Scientist: A methionine sits on one of this target's helices, with an arginine about a turn away on either side. The protein is a response regulatory domain-containing protein from an unclassified Asticcacaulis, possibly just one domain of it, and the binder is a nanobody.

The target sequence is MTGMEIERSARVLLVEDNRGDAMLTCRAFKRAQRVRHIVVAETGEKGLSILRREDGFDDADRPDIILLDLNLPGIGGHDFLSEVKSDPALRCIPIIVLSSSSARADVVGSYNRHANGYITKPVTIDAYDGIVAKIEDYWFQLMQLPADEAEYH

The starting nanobody is QVQLQESGGGLVQAGGSLRLSCAASGSDFTIDLMGWYRQAPGKQRELVAHSLASGTTDYADSVKGRFTISRDNAKNTVYLQMNSLKPEDTAVYYCNADYLGSTGYVDDYWGQGTQVTVSS

Predicted structure:
């Protein structure tokens, strides 16, 4: 990383307790080759510790976006979403819900808690690749993202 | 360090069968995702099949109904039964393994590959 990289790769935090779903998502991003830094938090609490650089994550890099499953052990996905979006240091980070639920209450509840998007989880390899390609095209190519704190120095 | 060793490749006539094996060594833990990729001369490496530790499997469309992936979690070993082989299945077949570590990073491992050649 040091001295050899002119343009910073995209960074993703995936908050997801299902190891299989996490692996499929991570695999899809690796195949697309845009995201070089994907970190999985298997609980909402671990996700918050990473974002806050606490509990052994003192050197964690700030993600450019968060992918969030609603069905989490401990604090739930909606509570995680509210926690991040109410924190002035973190609320500018886009959060895209990636959930097996397409229920209206989950979708509306997420947007009411200031989610930046909601995607239903795919069930096949090709659908994962397709979703990831769209996330990359929209969030990492089309959109301007907030710079992390290191870039403002 | 996890190391992957493929075996079972070779030369076979069209319509024949082969069974590939891949064993992961150097690991005390169950590998989360194991699978097979292939690369024919002049082509990009493509997914053939993969299997999660949960038993969930998926296949490339070109091999569905002909190939079957299976795994033995206790041995961290994955198998690919290849039936009704066609000349277009000729490629180097690579074993792949992914593990989600406690730090949240995915560790990615590759075998050296085994040649499968299907003659017409």
């Amino acid at each position: 990383m040091t001295g050899m990289e002119i343009e910073r790769s995209a960074r993703v935090l995936l908050v997801e307790d299902n190891r299989g779903d996490a692996m499929l998502t991570c695999r899809a991003f690796k195949r697309a080759q845009r995201v070089r830094h994907i970190v999985v938090a298997e609980t909402g609490e671990k996700g918050l510790s990473i974002l806050r650089r606490e509990d052994g994550f003192d050197d964690a890099d700030r993600p450019d976006i968060i992918l969030l499953d609603l069905n989490l052990p401990g604090i739930g996905g909606h509570d995680f979403l509210s926690e991040v979006k109410s924190d002035p240091a973190l609320r500018c980070i886009p959060i895209i819900v990636l959930s097996s639920s397409s229920a209206r209450a989950d979708v509306v509840g997420s947007y009411n808690r200031h989610a930046n998007g909601y995607i239903t989880k795919p069930v096949t390899i090709d659908a994962y690749d397709g979703i990831v390609a769209k996330i990359e095209d929209y969030w990492f190519q089309l959109m301007q993202l907030p710079a992390d704190e290191a870039e403002y120095h | 360090q996890v190391q992957l060793q493929e075996s079972g490749g070779g030369l076979v006539q069209a319509g024949g069968s082969l069974r590939l094996s891949c064993a992961a060594s150097g690991s005390d833990f169950t590998i989360d995702l194991m699978g097979w990729y292939r690369q024919a001369p002049g082509k990009q490496r493509e997914l053939v099949a993969h299997s999660l530790a949960s038993g969930t499997t998926d296949y490339a469309d070109s091999v569905k109904g002909r190939f079957t992936i299976s795994r033995d979690n206790a041995k961290n070993t994955v198998y690919l039964q290849m039936n009704s082989l066609k000349p277009e299945d000729t490629a180097v077949y690579y074993c792949n393994a992914d593990y989600l570590g406690s730090t949240g990073y995915v560790d990615d491992y590759w075998g050296q590959g085994t040649q499968v050649t299907v003659s017409s």

How do they meet?

Colleague: Every structure and change in binding here comes from computer prediction, with nothing measured at the bench. Numbering runs sequentially along each chain, without an antibody scheme. The target's methionine is Met23, flanked by Arg19 and Arg27. The nanobody's CDR1 and CDR3 cover that helix, CDR3 also reaches the target's strand around Val40, and CDR2 meets the target's Ile125.

Scientist: Each round builds on the best design so far, the parent. The first puts proline in place of Leu52 in CDR2 and phenylalanine in place of Tyr99 in CDR3. The leucine rests on the target's Gly20 and Leu24, while the tyrosine grazes Arg19 and Met23. What happens?

Colleague: Predicted affinity is much lower, so the parent stays. No reliable pose emerges. Proline may remove a hydrophobic contact and strain the backbone, though the two replacements can't be separated.

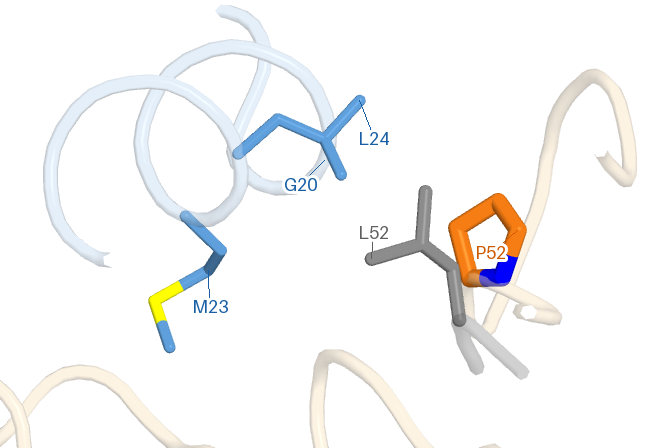
Proline in place of Leu52 near the target's Gly20, Met23 and Leu24, with the old side chain gray, the new one orange and target residues blue. These views use one predicted model apiece and draw its polar contacts as dashes; the text follows the consensus of the predictions, so the two can differ.

Scientist: What about serine in place of Asp28, aspartate in place of Ser54 and arginine in place of Tyr105? Only the tyrosine, in CDR3, has a steady contact, with the target's Val39.

Colleague: Predicted affinity is about the same, and none is kept. Arg105 just brushes the target's His37 and Ile38, and the other two stay out of contact. The tyrosine's packing seems dispensable.

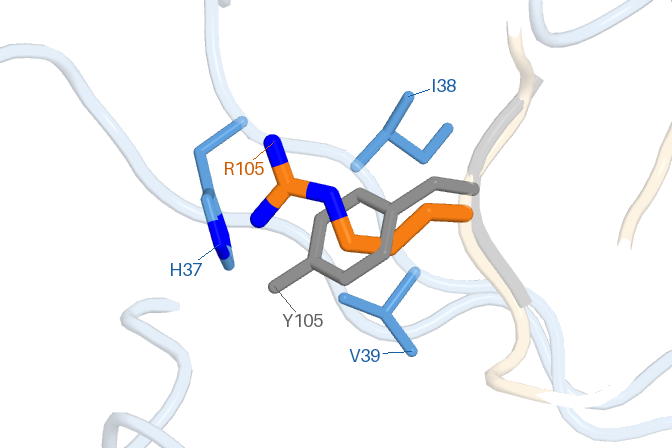
Arginine in place of Tyr105, with the target's His37, Ile38 and Val39.

Scientist: Next come isoleucine in place of Tyr99 and tyrosine in place of Ser102, which has a backbone hydrogen bond to the target's Lys46.

Colleague: These leave predicted affinity essentially unchanged, so the parent stands. Ile99 grazes the target's Met23, and Tyr102 skims its Lys46 and Phe57. The binder's Asp58 and Leu100 gain contacts, while its Tyr37 and Asn96 lose some with the target's Arg27. The gains and losses may cancel.

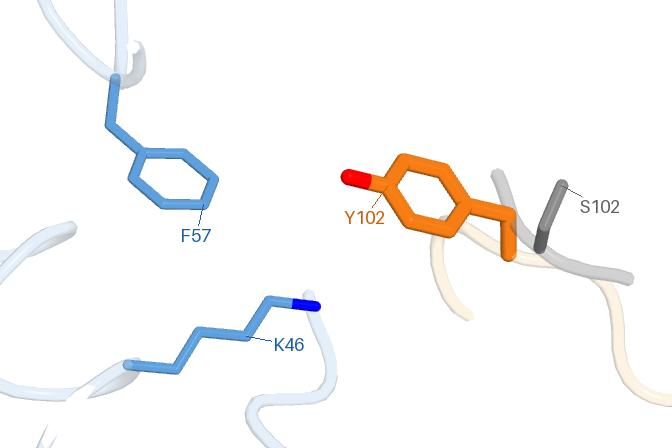
Tyrosine in place of Ser102 near the target's Lys46 and Phe57, with the old binder laid onto the new pose.

Scientist: And glutamate in place of both Asp98 and Gly104 in CDR3? The aspartate lies against the target's Met23 and forms a salt bridge with Arg27. The glycine makes a backbone-to-backbone hydrogen bond with the target's Val40.

Colleague: Predicted affinity is higher, and this becomes the parent. Glu98 keeps the salt bridge and also packs along Arg27, while Glu104 lies against Val40. The pose shifts: the binder's Leu33 and Leu52 reach the target's Ile125 and its Asp58 reaches Thr124, though its Tyr37 leaves Arg27. The longer side chains may allow a better seating, but neither can take the credit alone.

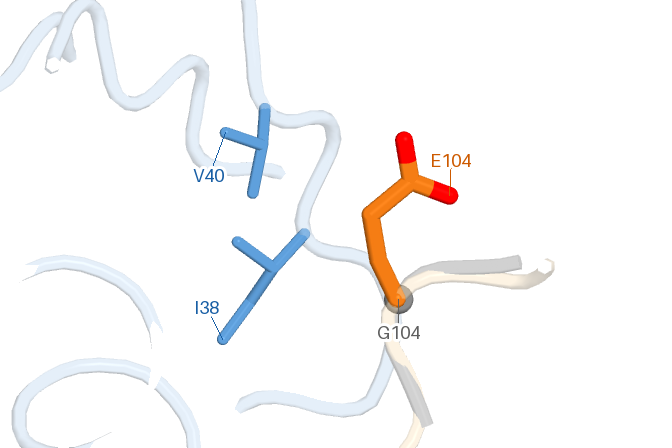
Glutamate in place of Gly104 near the target's Ile38 and Val40, with the old binder laid onto the new pose.

Scientist: Now take glutamine in place of Leu52, serine in place of Asp58 and tryptophan in place of Leu100. Leu52 touches the target's Leu24 and Ile125. Asp58, in CDR2, rests on the target's Thr124 and Ile125 and hydrogen-bonds to the backbone of Ile125 and Asp126. Leu100, in CDR3, sits against the target's Ala22, Met23 and Cys26, with a backbone hydrogen bond to Arg19.

Colleague: The trio is dropped, with far lower predicted affinity and no trustworthy pose. Glutamine brings polarity to a greasy patch, serine has less reach, and tryptophan may be too bulky. Any of them could be responsible.

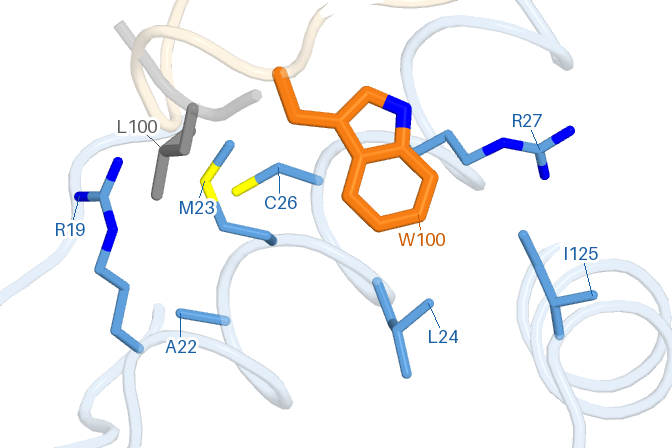
Tryptophan in place of Leu100, with the target's Arg19, Ala22, Met23, Leu24, Cys26, Arg27 and Ile125.

Scientist: Suppose CDR2 gets aspartate in place of both His50 and Leu52, and asparagine in place of Asp58. His50 leans on the target's Ile125, like the other two, and Asp58 sits near a like charge, the target's Asp126.

Colleague: Predicted affinity is again much lower, so we keep the parent. The pose is too uncertain to read. Two carboxylates facing a hydrophobic surface would be costly to strip of water, which could outweigh any relief from neutralizing Asp58.

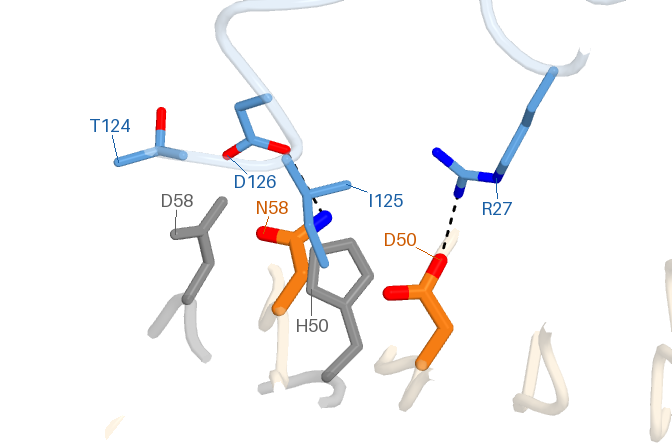
Asparagine in place of Asp58 and aspartate in place of His50, with the target's Arg27, Thr124, Ile125 and Asp126.

Scientist: How does CDR3 fare with arginine in place of Gly101, aspartate in place of Thr103 and glutamate in place of Asp108? The first two have no steady contact, and Asp108 forms a salt bridge with the target's Lys30.

Colleague: The result is higher predicted affinity, and all three carry forward. Yet Arg101 and Asp103 make no steady contact, and Glu108 only grazes Lys30. The binder's Leu52 gains the target's Gly20 and its Val106 gains Met23, while its Leu33 loses Met23. The new residues' contacts don't explain the gain, though they might influence the loop's shape.

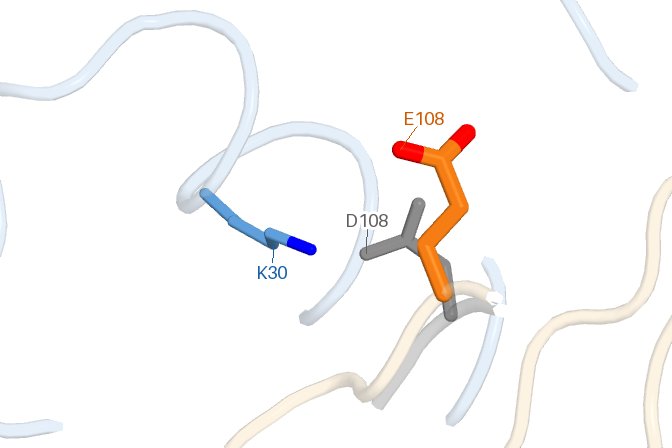
Glutamate in place of Asp108, with the target's Lys30.

Scientist: Consider aspartate in place of His50, tyrosine in place of Glu104 and glutamate in place of Val106. His50 still touches the target's Ile125. Glu104 now lies along the target's Ile38, Val39 and Val40, hydrogen-bonding to Val40's backbone. Val106 packs against the target's Met23, Cys26, Arg27 and Lys30, with a backbone hydrogen bond to Lys30.

Colleague: Predicted affinity is far lower, and the set is discarded. Asp50 and Glu106 form new salt bridges, to the target's Arg27 and Lys30 respectively, but the old packing at both positions disappears. Tyr104 keeps only its packing on Val40, and the binder's Asp58 loses part of its hold. Exposed charge pairs apparently don't repay that much lost fit.

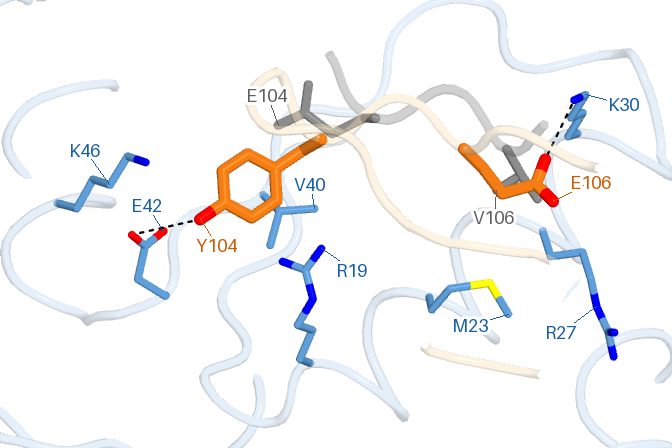
Tyrosine in place of Glu104 and glutamate in place of Val106, with the target's Arg19, Met23, Arg27, Lys30, Val40, Glu42 and Lys46.

Scientist: What of histidine in place of Tyr99 and glutamate in place of Tyr105? Tyr99 still grazes the target's Arg19 and Met23, and Tyr105 now has no steady partner.

Colleague: There is no real change in predicted affinity, and the parent stays. His99 hydrogen-bonds to Arg19, while Glu105 makes no lasting contact. A bond at the rim competes with water, so it may add little.

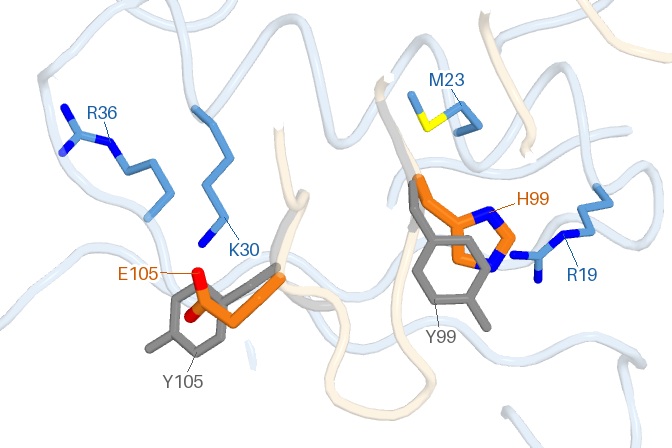
Histidine in place of Tyr99 and glutamate in place of Tyr105, with the target's Arg19, Met23, Lys30 and Arg36.

Scientist: Another round pairs serine in place of Asp58 with aspartate in place of Leu100. That alters the residue bonded to the target's backbone at Ile125 and Asp126, and the one nestled against its Ala22, Met23 and Cys26.

Colleague: With those, predicted affinity is much lower, and neither is kept. No dependable pose appears. Serine may fall short of the backbone, and aspartate would put a charge on a nonpolar patch.

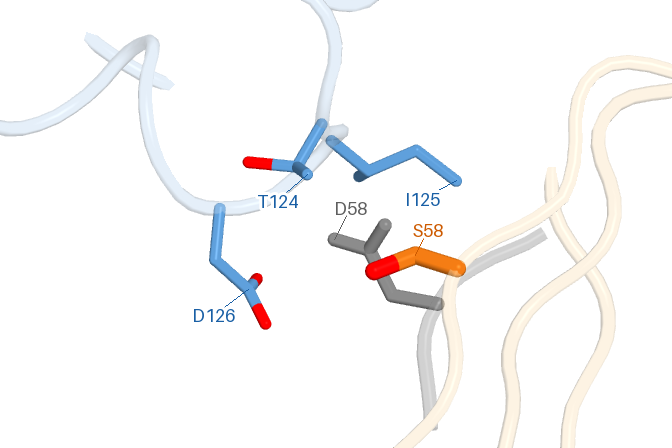
Serine in place of Asp58, with the target's Thr124, Ile125 and Asp126.

Scientist: Then there is phenylalanine in place of Tyr99, asparagine in place of Leu100 and lysine in place of Val106. All three old residues meet the target's Met23, the tyrosine only lightly.

Colleague: Far lower predicted affinity rules this out too, and there is no convincing pose. Two hydrophobic contacts are probably spoiled together, and lysine could be repelled by the target's Arg27 and Lys30.

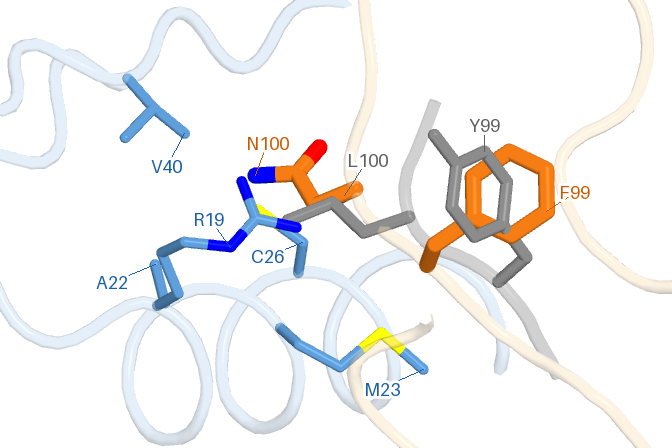
Asparagine in place of Leu100 and phenylalanine in place of Tyr99, with the target's Arg19, Ala22, Met23, Cys26 and Val40.

Scientist: What about glutamate in place of Asp32 and isoleucine in place of Leu100? Asp32, in CDR1, forms a salt bridge with the target's Arg19 and touches Met23, which Leu100 also covers.

Colleague: Conservative as they look, predicted affinity is much lower, so the parent remains. Glu32 keeps the salt bridge. Ile100 keeps its backbone bond but trades packing on the target's Ala22 for Arg19, and the binder's Leu52 leaves Gly20. Branching nearer the backbone may fit poorly, but these small contact changes hardly explain so large a drop.

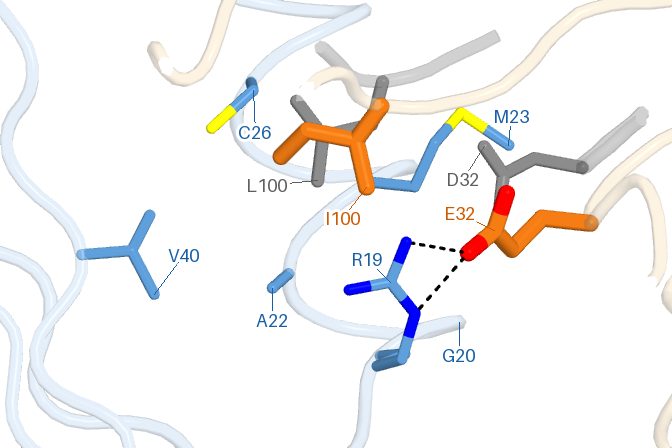
Isoleucine in place of Leu100 and glutamate in place of Asp32, with the target's Arg19, Gly20, Ala22, Met23, Cys26 and Val40.

Scientist: And leucine in place of Glu98, the partner of the target's Arg27, with arginine in place of Tyr99, which skims its Arg19 and Met23?

Colleague: The parent stays, because predicted affinity is far lower. The pose can't be trusted. Leucine cannot form the salt bridge, and arginine adds positive charge beside an already positive helix, so both plausibly hurt.

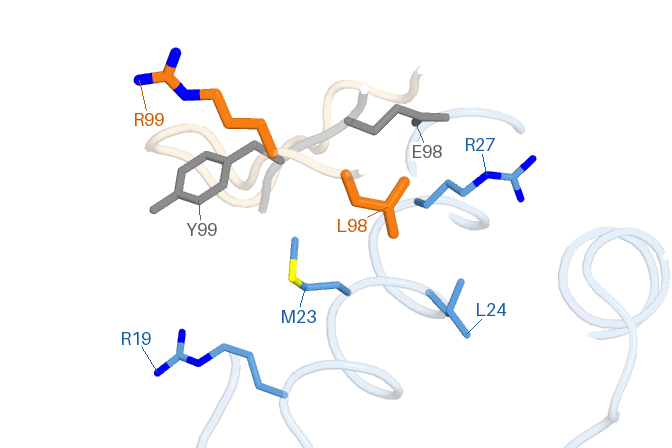
Leucine in place of Glu98 and arginine in place of Tyr99, with the target's Arg19, Met23, Leu24 and Arg27.

Scientist: Take tryptophan in place of Thr57, valine in place of Leu100 and glutamine in place of Asp107. Thr57 brushes the target's Ile125, Leu100 covers its Ala22, Met23 and Cys26, and Asp107 has no steady contact.

Colleague: Predicted affinity is lower, and they are set aside. Trp57 and Gln107 add no contacts. Val100 keeps the backbone bond but packs only on Met23, which the binder's Val106 loses. Valine is probably too short to fill leucine's space.

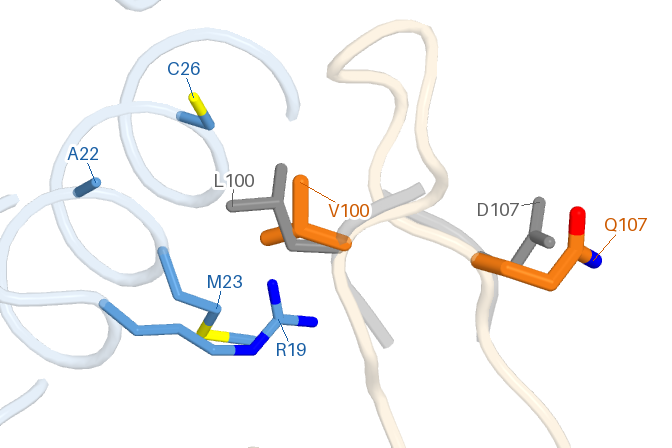
Valine in place of Leu100 and glutamine in place of Asp107, with the target's Arg19, Ala22, Met23 and Cys26.

Scientist: How about glutamate in place of Asp32, isoleucine in place of Thr56 and asparagine in place of Tyr99? Asp32 pairs with the target's Arg19, Thr56 grazes its Val123 and Ile125, and Tyr99 lightly touches its Arg19 and Met23.

Colleague: This design also has lower predicted affinity and isn't kept. Glu32 rests on the target's Gly20 and Met23 without the salt bridge, while Ile56 and Asn99 stay marginal. Both designs carrying Glu32 lose Leu52's contact with Gly20, so the extra length may disturb the seating, although that replacement never appears alone.

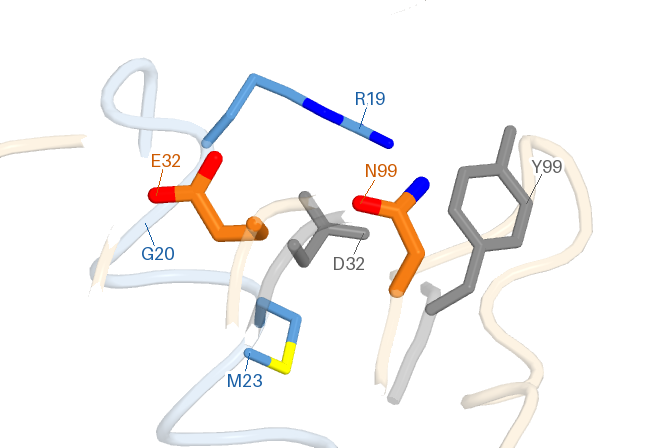
Glutamate in place of Asp32 and asparagine in place of Tyr99, with the target's Arg19, Gly20 and Met23.

Scientist: Which design is best overall?

Colleague: The parent from round seven, carrying Glu98, Arg101, Asp103, Glu104 and Glu108. Its predicted affinity is far higher than the starting nanobody's, and its interface is modelled with confidence.

Its sequence is QVQLQESGGGLVQAGGSLRLSCAASGSDFTIDLMGWYRQAPGKQRELVAHSLASGTTDYADSVKGRFTISRDNAKNTVYLQMNSLKPEDTAVYYCNAEYLRSDEYVDEYWGQGTQVTVSS

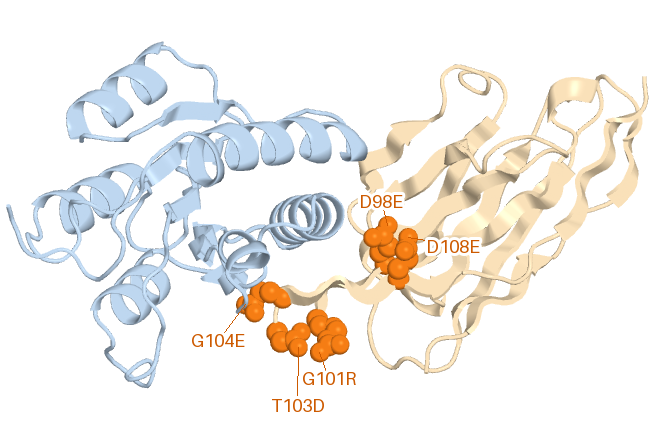
The whole final complex, with the target pale blue, the binder pale orange and the side chains that differ from the start as orange spheres.

Scientist: So what does this target want from a binder?

Colleague: The predictions favor hydrophobic packing around the target's Met23 and Cys26, supplied by the binder's Leu100 and Val106, with acids for the flanking arginines: Asp32 for Arg19 and Glu98 for Arg27. They favor the binder's Glu104 along the target's strand at Val40, and its Leu52 against Gly20 and Leu24. The target's Ile125 is covered by the binder's Leu33, His50 and Asp58, the last also bonding to the backbone there. Binder positions 99 and 105 accept some variety.

The predictions argue against putting charges on the hydrophobic patches, adding positive charge facing the helix, or giving up packing for a salt bridge. Every design that replaces Leu52, Asp58 or Leu100 has lower predicted affinity, even with isoleucine at 100. Since replacements always come in groups, these preferences for single positions remain inferences.